The target is a TA system toxin of the CbtA family, from Enterobacteriaceae.

Target sequence: MTEEQHHWQTVAGVLLSRHYGLTLNDTDLCEEVCVITMQEAGLRPYEAINDLAEKFDLERIDVNDYQQLSPPISLAHELRVLRELASH

Starting antibody Fv, numbered sequentially along each chain, its residues marked HC (heavy) or LC (light): VH: EVQLVQSGPEVKKPGASIKVSCRASGYNFLYYLITWVRQAPGQGLEWMGWILPSSGVANSAQKFQGRVTMTTDTSTSTAYMEVRSLRSDDTAVYYCARASVRPGDFFNFDYWGQGTLVTVSS VL: DIVMTQSPLSLPVTLGQPASISCRSSRGHGRLRGSPTPNWFQQRPGQSPRRLIHNVSKRSSGVPDRFSGSGSRTDFTLKISRVEAEDVGVYYCMQSSPLLVTFGQGTKVEIK

Every structure and binding effect described here is computed, not measured.

Q: Trial 1 is HC L33R/LC L32W/LC N55S. HC L33 grazes target T37, LC L32 lies against F56 and L58, and LC N55 meets K55. How does it compare with the parent, the best design so far?

A: It ranks far worse. No reliable pose emerges, so contacts cannot explain the loss.

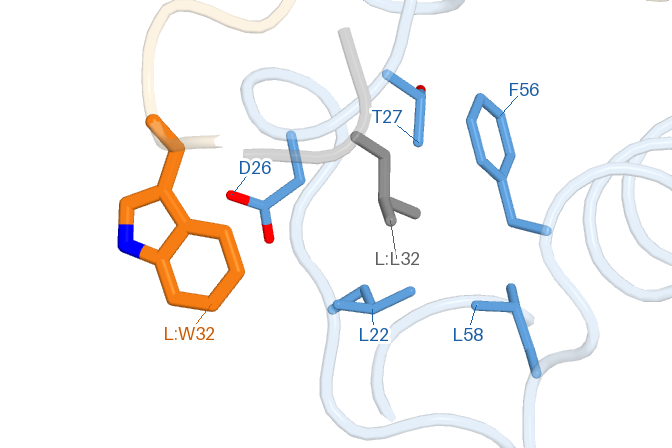
LC L32W overlaid on the parent's pose near F56 and L58, with the old side chain gray, the new one orange and target residues blue. In every panel, a dashed line is a polar contact in that particular model; the description keeps to bonds found in a majority of the models.

Q: In trial 2, LC S35R/T37N/P98L, the serine brushes target F56, the threonine touches F56 and hydrogen-bonds to K55, and the proline contacts D28 and C34. What happens?

A: Computed binding goes down. LC R35 reaches F56, but LC N37 lacks the hydrogen bond and LC L98 only skims the target, losses that probably outweigh the gain.

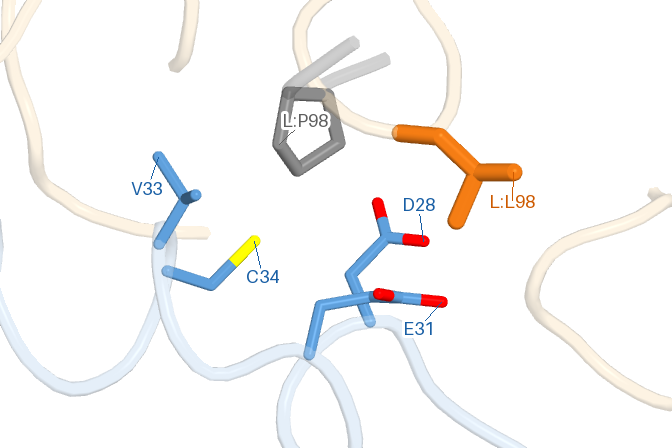
LC P98L near D28, E31 and C34.

Q: Trial 3 is HC L52P/R102I/G104L. The leucine touches target T37, the arginine forms a salt bridge with D51, and the glycine skims D51 and K55. How does it fare?

A: The set is predicted to be very damaging, with no dependable pose. Losing the charge pair or distorting a loop could contribute.

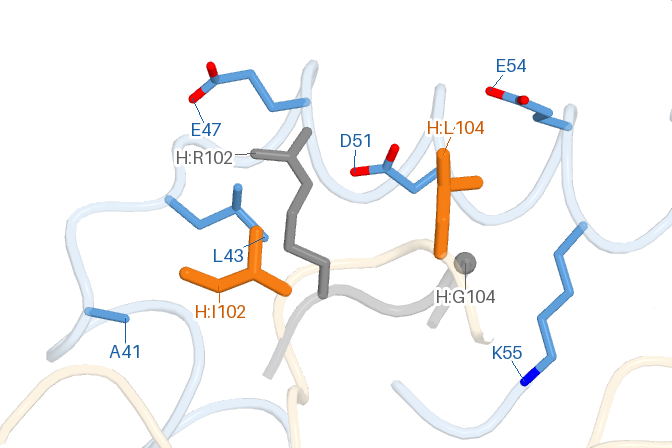
HC G104L/R102I near L43, D51 and K55.

Q: Trial 4 is HC P103F/LC S35M/LC P98F. HC P103, in CDR-H3, contacts target M38, A48, D51 and L52; LC S35 brushes F56; LC P98, in CDR-L3, meets D28 and C34. What follows?

A: It ranks better and becomes the parent. HC F103 adds D28, L29 and C34, LC F98 covers C34, T37 and M38, and LC M35 stays peripheral. The two rings probably bury more of this largely nonpolar helical surface.

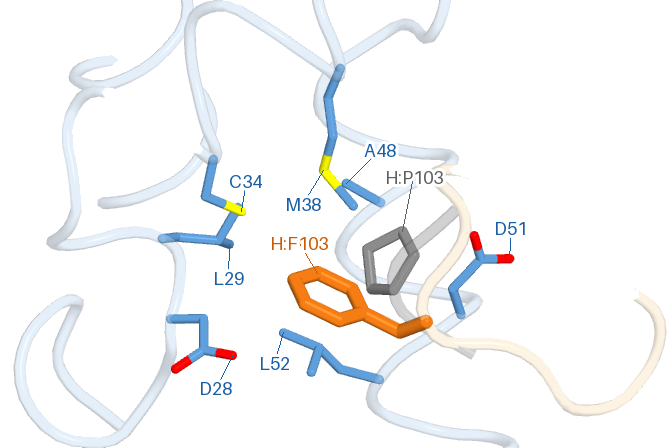
HC P103F among L29, C34, M38 and L52.

Q: Trial 5, HC V57L/HC R102I/LC L32W, replaces a valine against target I36, the arginine paired with D51, and the leucine against F56 and L58. What is the effect?

A: Computed binding goes down sharply. HC L57 gains contacts and LC W32 still meets F56 and L58, but the D51 salt bridge and LC 32's backbone hydrogen bond to D26 vanish, a plausible cost.

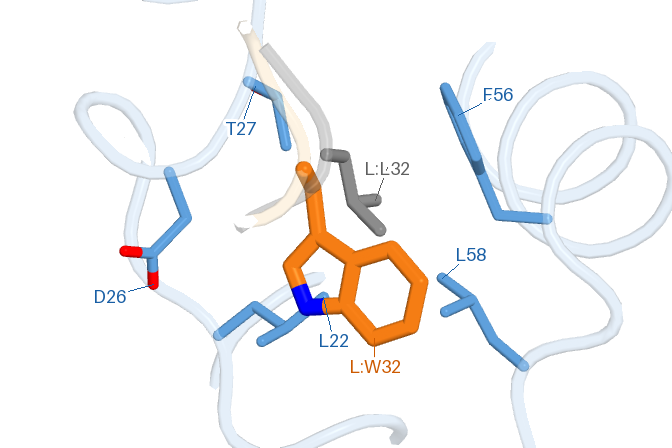
LC L32W near D26, F56 and L58.

Q: Trial 6 is HC S55G/LC R31F. HC S55 touches target E40, and LC R31, in CDR-L1, forms a salt bridge with D26. Which way does it go?

A: The pair is predicted to be advantageous and is carried forward. HC G55 hardly reaches E40, while LC F31 rests against L22 and D26. Covering a leucine may be worth more than a salt bridge that competes with water.

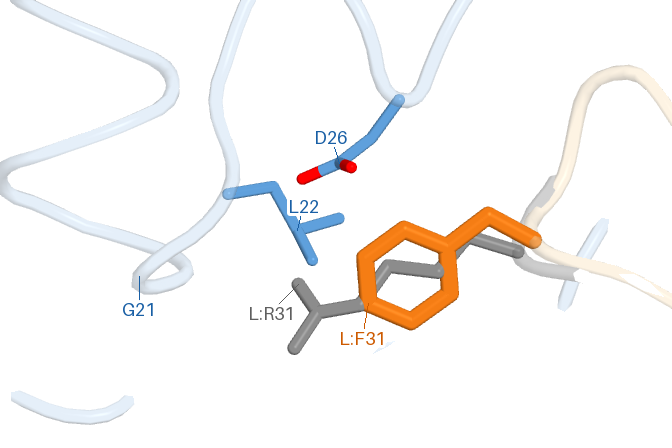
LC R31F beside L22 and D26.

Q: In trial 7, HC V57I/HC G104A/LC L99N, the valine contacts target I36 and T37, the glycine skims D51 and K55, and the leucine touches E31. What results?

A: Computed binding goes up, making this the parent. HC I57 keeps both contacts, HC A104 settles against D51, and LC N99 hydrogen-bonds to E31. Small additions of bulk and a polar partner for the glutamate may each help.

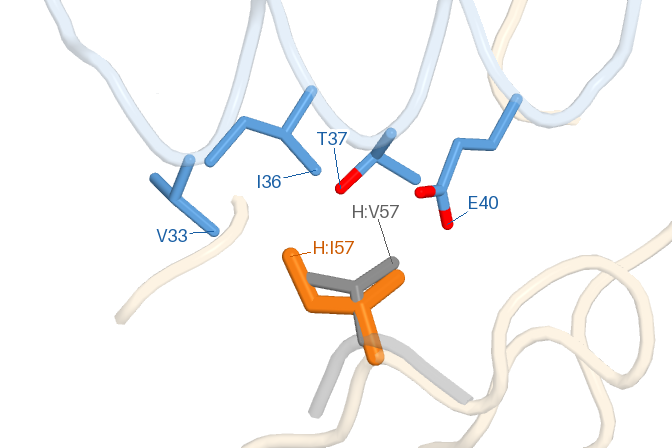
HC V57I beside I36 and T37.

Q: Trial 8 is HC I57L/LC L32H/LC N55Y. These residues touch target I36 and T37, F56 and L58, and, faintly, K55, respectively. How does it rank?

A: It ranks much worse. LC H32 adds L22, but HC L57 loses T37 and LC Y55 finds no stable partner. LC R33 and LC T37 also lose hydrogen bonds to D26 and K55, suggesting a disturbed CDR-L1.

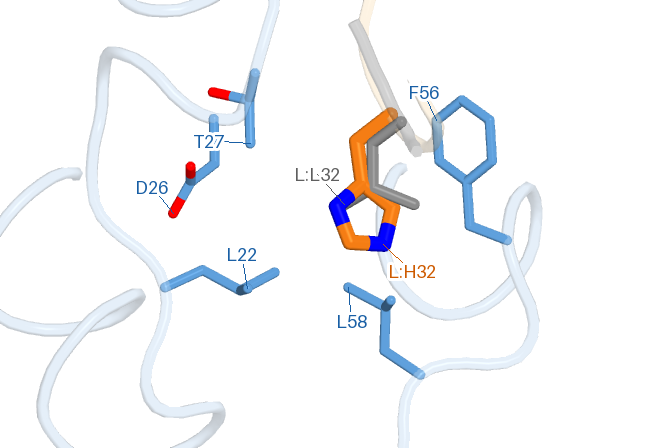
LC L32H near L22, F56 and L58.

Q: Trial 9 is HC L33Q/HC F103Y/LC K58N. HC L33 grazes target T37, HC F103 sits among L29, M38 and L52, and LC K58 pairs with E54. What happens?

A: The prediction is severely damaging. HC Y103 hydrogen-bonds to D28 and D51 but loses L29, and neither other new residue holds a contact. Burying a hydroxyl or giving up the E54 salt bridge may be responsible.

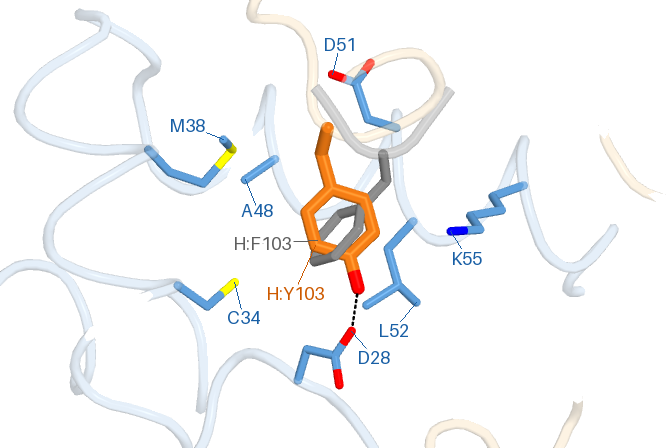
HC F103Y near D28, M38 and D51.

Q: Trial 10, HC S54Y/HC F103L/LC L32Y, changes a serine hydrogen-bonded to target E40's backbone, the ring spanning D28 to L52, and the leucine against F56 and L58. What follows?

A: It ranks far below the parent. LC Y32 adds L22, but HC Y54 lacks the hydrogen bond and HC L103 misses D28 and C34. Leucine probably fills the ring's space less completely.

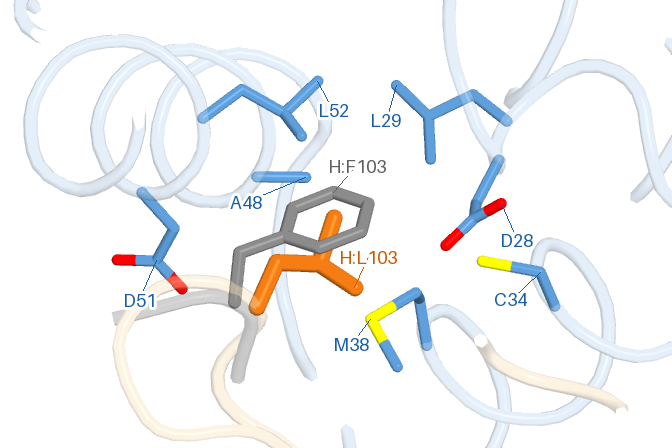
HC F103L among L29, C34, M38 and L52.

Q: Trial 11 is HC S54R/LC L32A, again replacing the serine bonded to target E40 and the leucine against F56 and L58. How does it fare?

A: Computed binding goes down. HC R54 keeps the backbone bond and adds a salt bridge with E40, but LC A32 no longer reaches L58. Lost nonpolar contact may outweigh the new charge pair.

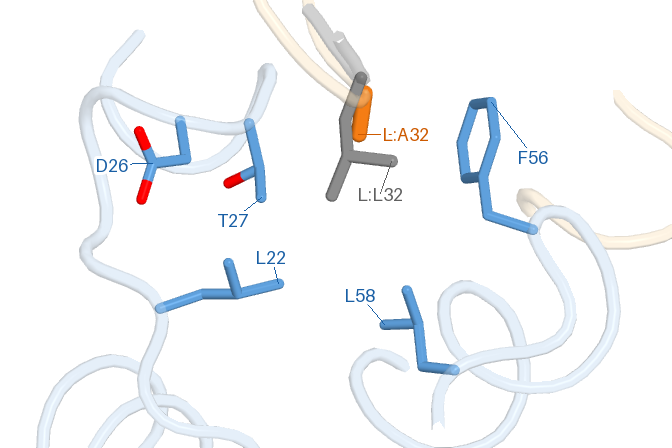
LC L32A near F56 and L58.

Q: Trial 12 is HC G56I/HC I57H/LC R33H. HC G56 skims target E40, HC I57 contacts I36 and T37, and LC R33 forms salt bridges with D28 and E31. What is the effect?

A: It ranks much worse. HC I56 gains nothing, HC H57 loses T37, and LC H33 hydrogen-bonds to N25 and D28 but forms neither salt bridge. Shorter and mostly uncharged, histidine likely suits this acidic stretch less well.

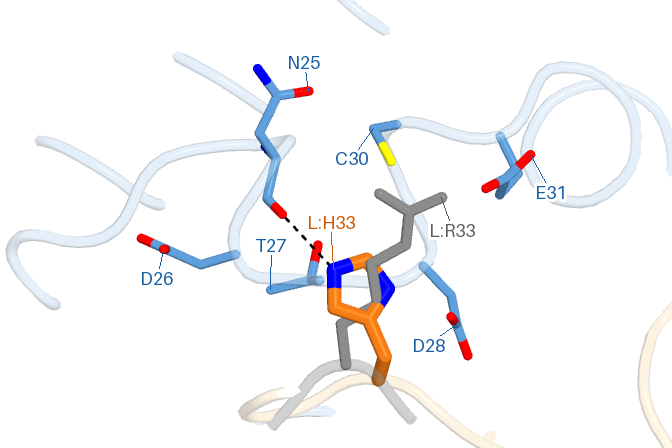
LC R33H near N25, D28 and E31.

Q: In trial 13, HC Y31G/HC F103P/LC N99T, the tyrosine covers target A41, the phenylalanine spans D28 to L52, and the asparagine hydrogen-bonds to E31. What results?

A: These swaps are predicted to be highly damaging. HC G31 nearly leaves A41, HC P103 gives up D28, L29 and C34, and LC T99 loses the hydrogen bond. Each loss could contribute.

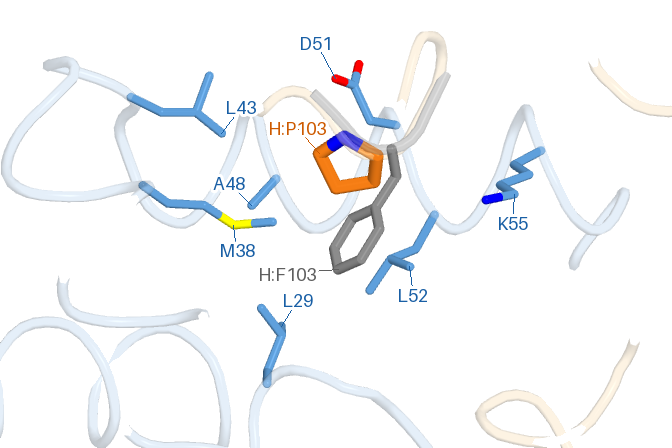
HC F103P near L29, M38 and L52.

Q: Trial 14 is HC Y31L/V101L. The tyrosine lies against target A41, and the valine lightly touches T37, M38 and A41. Which way does it go?

A: Computed binding goes down steeply. HC L101 meets M38 and A41 more closely, while HC L31 only grazes A41 and HC I57 loses T37. The tyrosine's broad ring may be hard to replace.

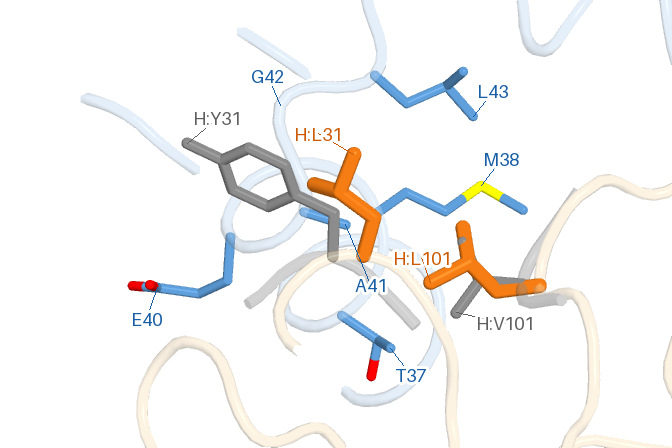
HC V101L/Y31L near M38 and A41.

Q: Trial 15, HC L52Y/S54K, alters a CDR-H2 leucine against target T37, E40 and A41, and the serine bonded to E40's backbone. How does it rank?

A: It ranks far worse. Both positions keep their contacts, and HC K54 adds a salt bridge with E40. HC W50 loses T37 and HC A104 loses D51, but contacts do not readily explain so large a drop.

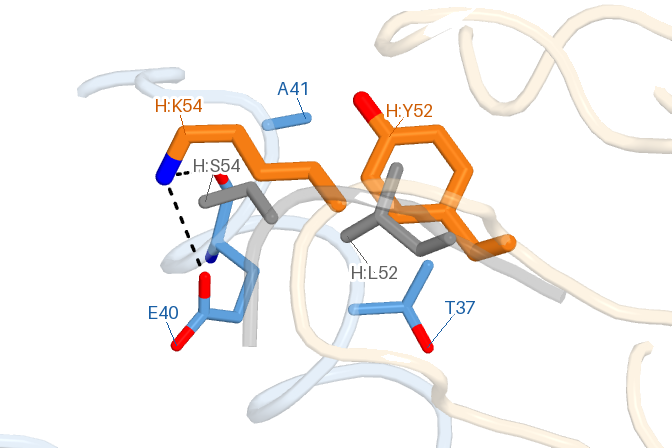
HC L52Y/S54K near T37, E40 and A41.

Q: Trial 16 is HC G56A/HC A104D/LC F98L. HC G56 skims target E40, HC A104 touches D51, and LC F98 covers V33, C34, T37 and M38. What happens?

A: The combination is predicted to be very damaging. HC A56 has no lasting contact, HC D104 puts negative charge beside D51, and LC L98 loses M38. Repulsion and thinner packing are likely contributors.

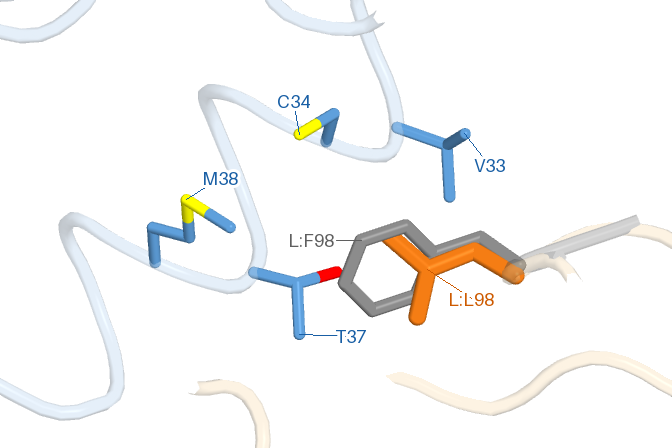
LC F98L near V33, C34, T37 and M38.

The best design comes from trial 7 and ranks far better than the start, with a confidently predicted interface. It carries HC S55G/V57I/P103F/G104A and LC R31F/S35M/P98F/L99N.

Final sequence: VH: EVQLVQSGPEVKKPGASIKVSCRASGYNFLYYLITWVRQAPGQGLEWMGWILPSGGIANSAQKFQGRVTMTTDTSTSTAYMEVRSLRSDDTAVYYCARASVRFADFFNFDYWGQGTLVTVSS VL: DIVMTQSPLSLPVTLGQPASISCRSSRGHGFLRGMPTPNWFQQRPGQSPRRLIHNVSKRSSGVPDRFSGSGSRTDFTLKISRVEAEDVGVYYCMQSSFNLVTFGQGTKVEIK

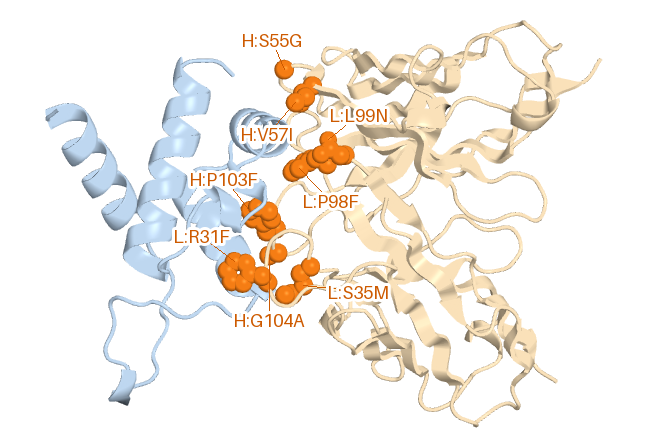
The final complex, with the target pale blue, the binder pale orange and side chains that differ from the start as orange spheres.

No swap is tested alone, so individual preferences remain inferences. The predictions favor phenylalanines at HC 103 and LC 98 over the target's nonpolar surface of L29, V33, C34, M38 and L52. Around them, they favor HC W50, L52 and I57 along target V33 to A41, HC Y31 over A41, LC F31 against L22, and LC L32 against F56 and L58.

For the acidic residues, the predictions favor positive partners: HC R102 for D51, LC R33 for D28 and E31, and LC K58 for E54. Small polar side chains supply hydrogen bonds, from HC S54 to E40's backbone, LC T37 to K55 and LC N99 to E31.

The predictions argue against negative charge beside target D51, shrinking either central phenylalanine, and replacing LC L32 with a ring or alanine. They also discourage long side chains at HC 54, even ones that pair with E40.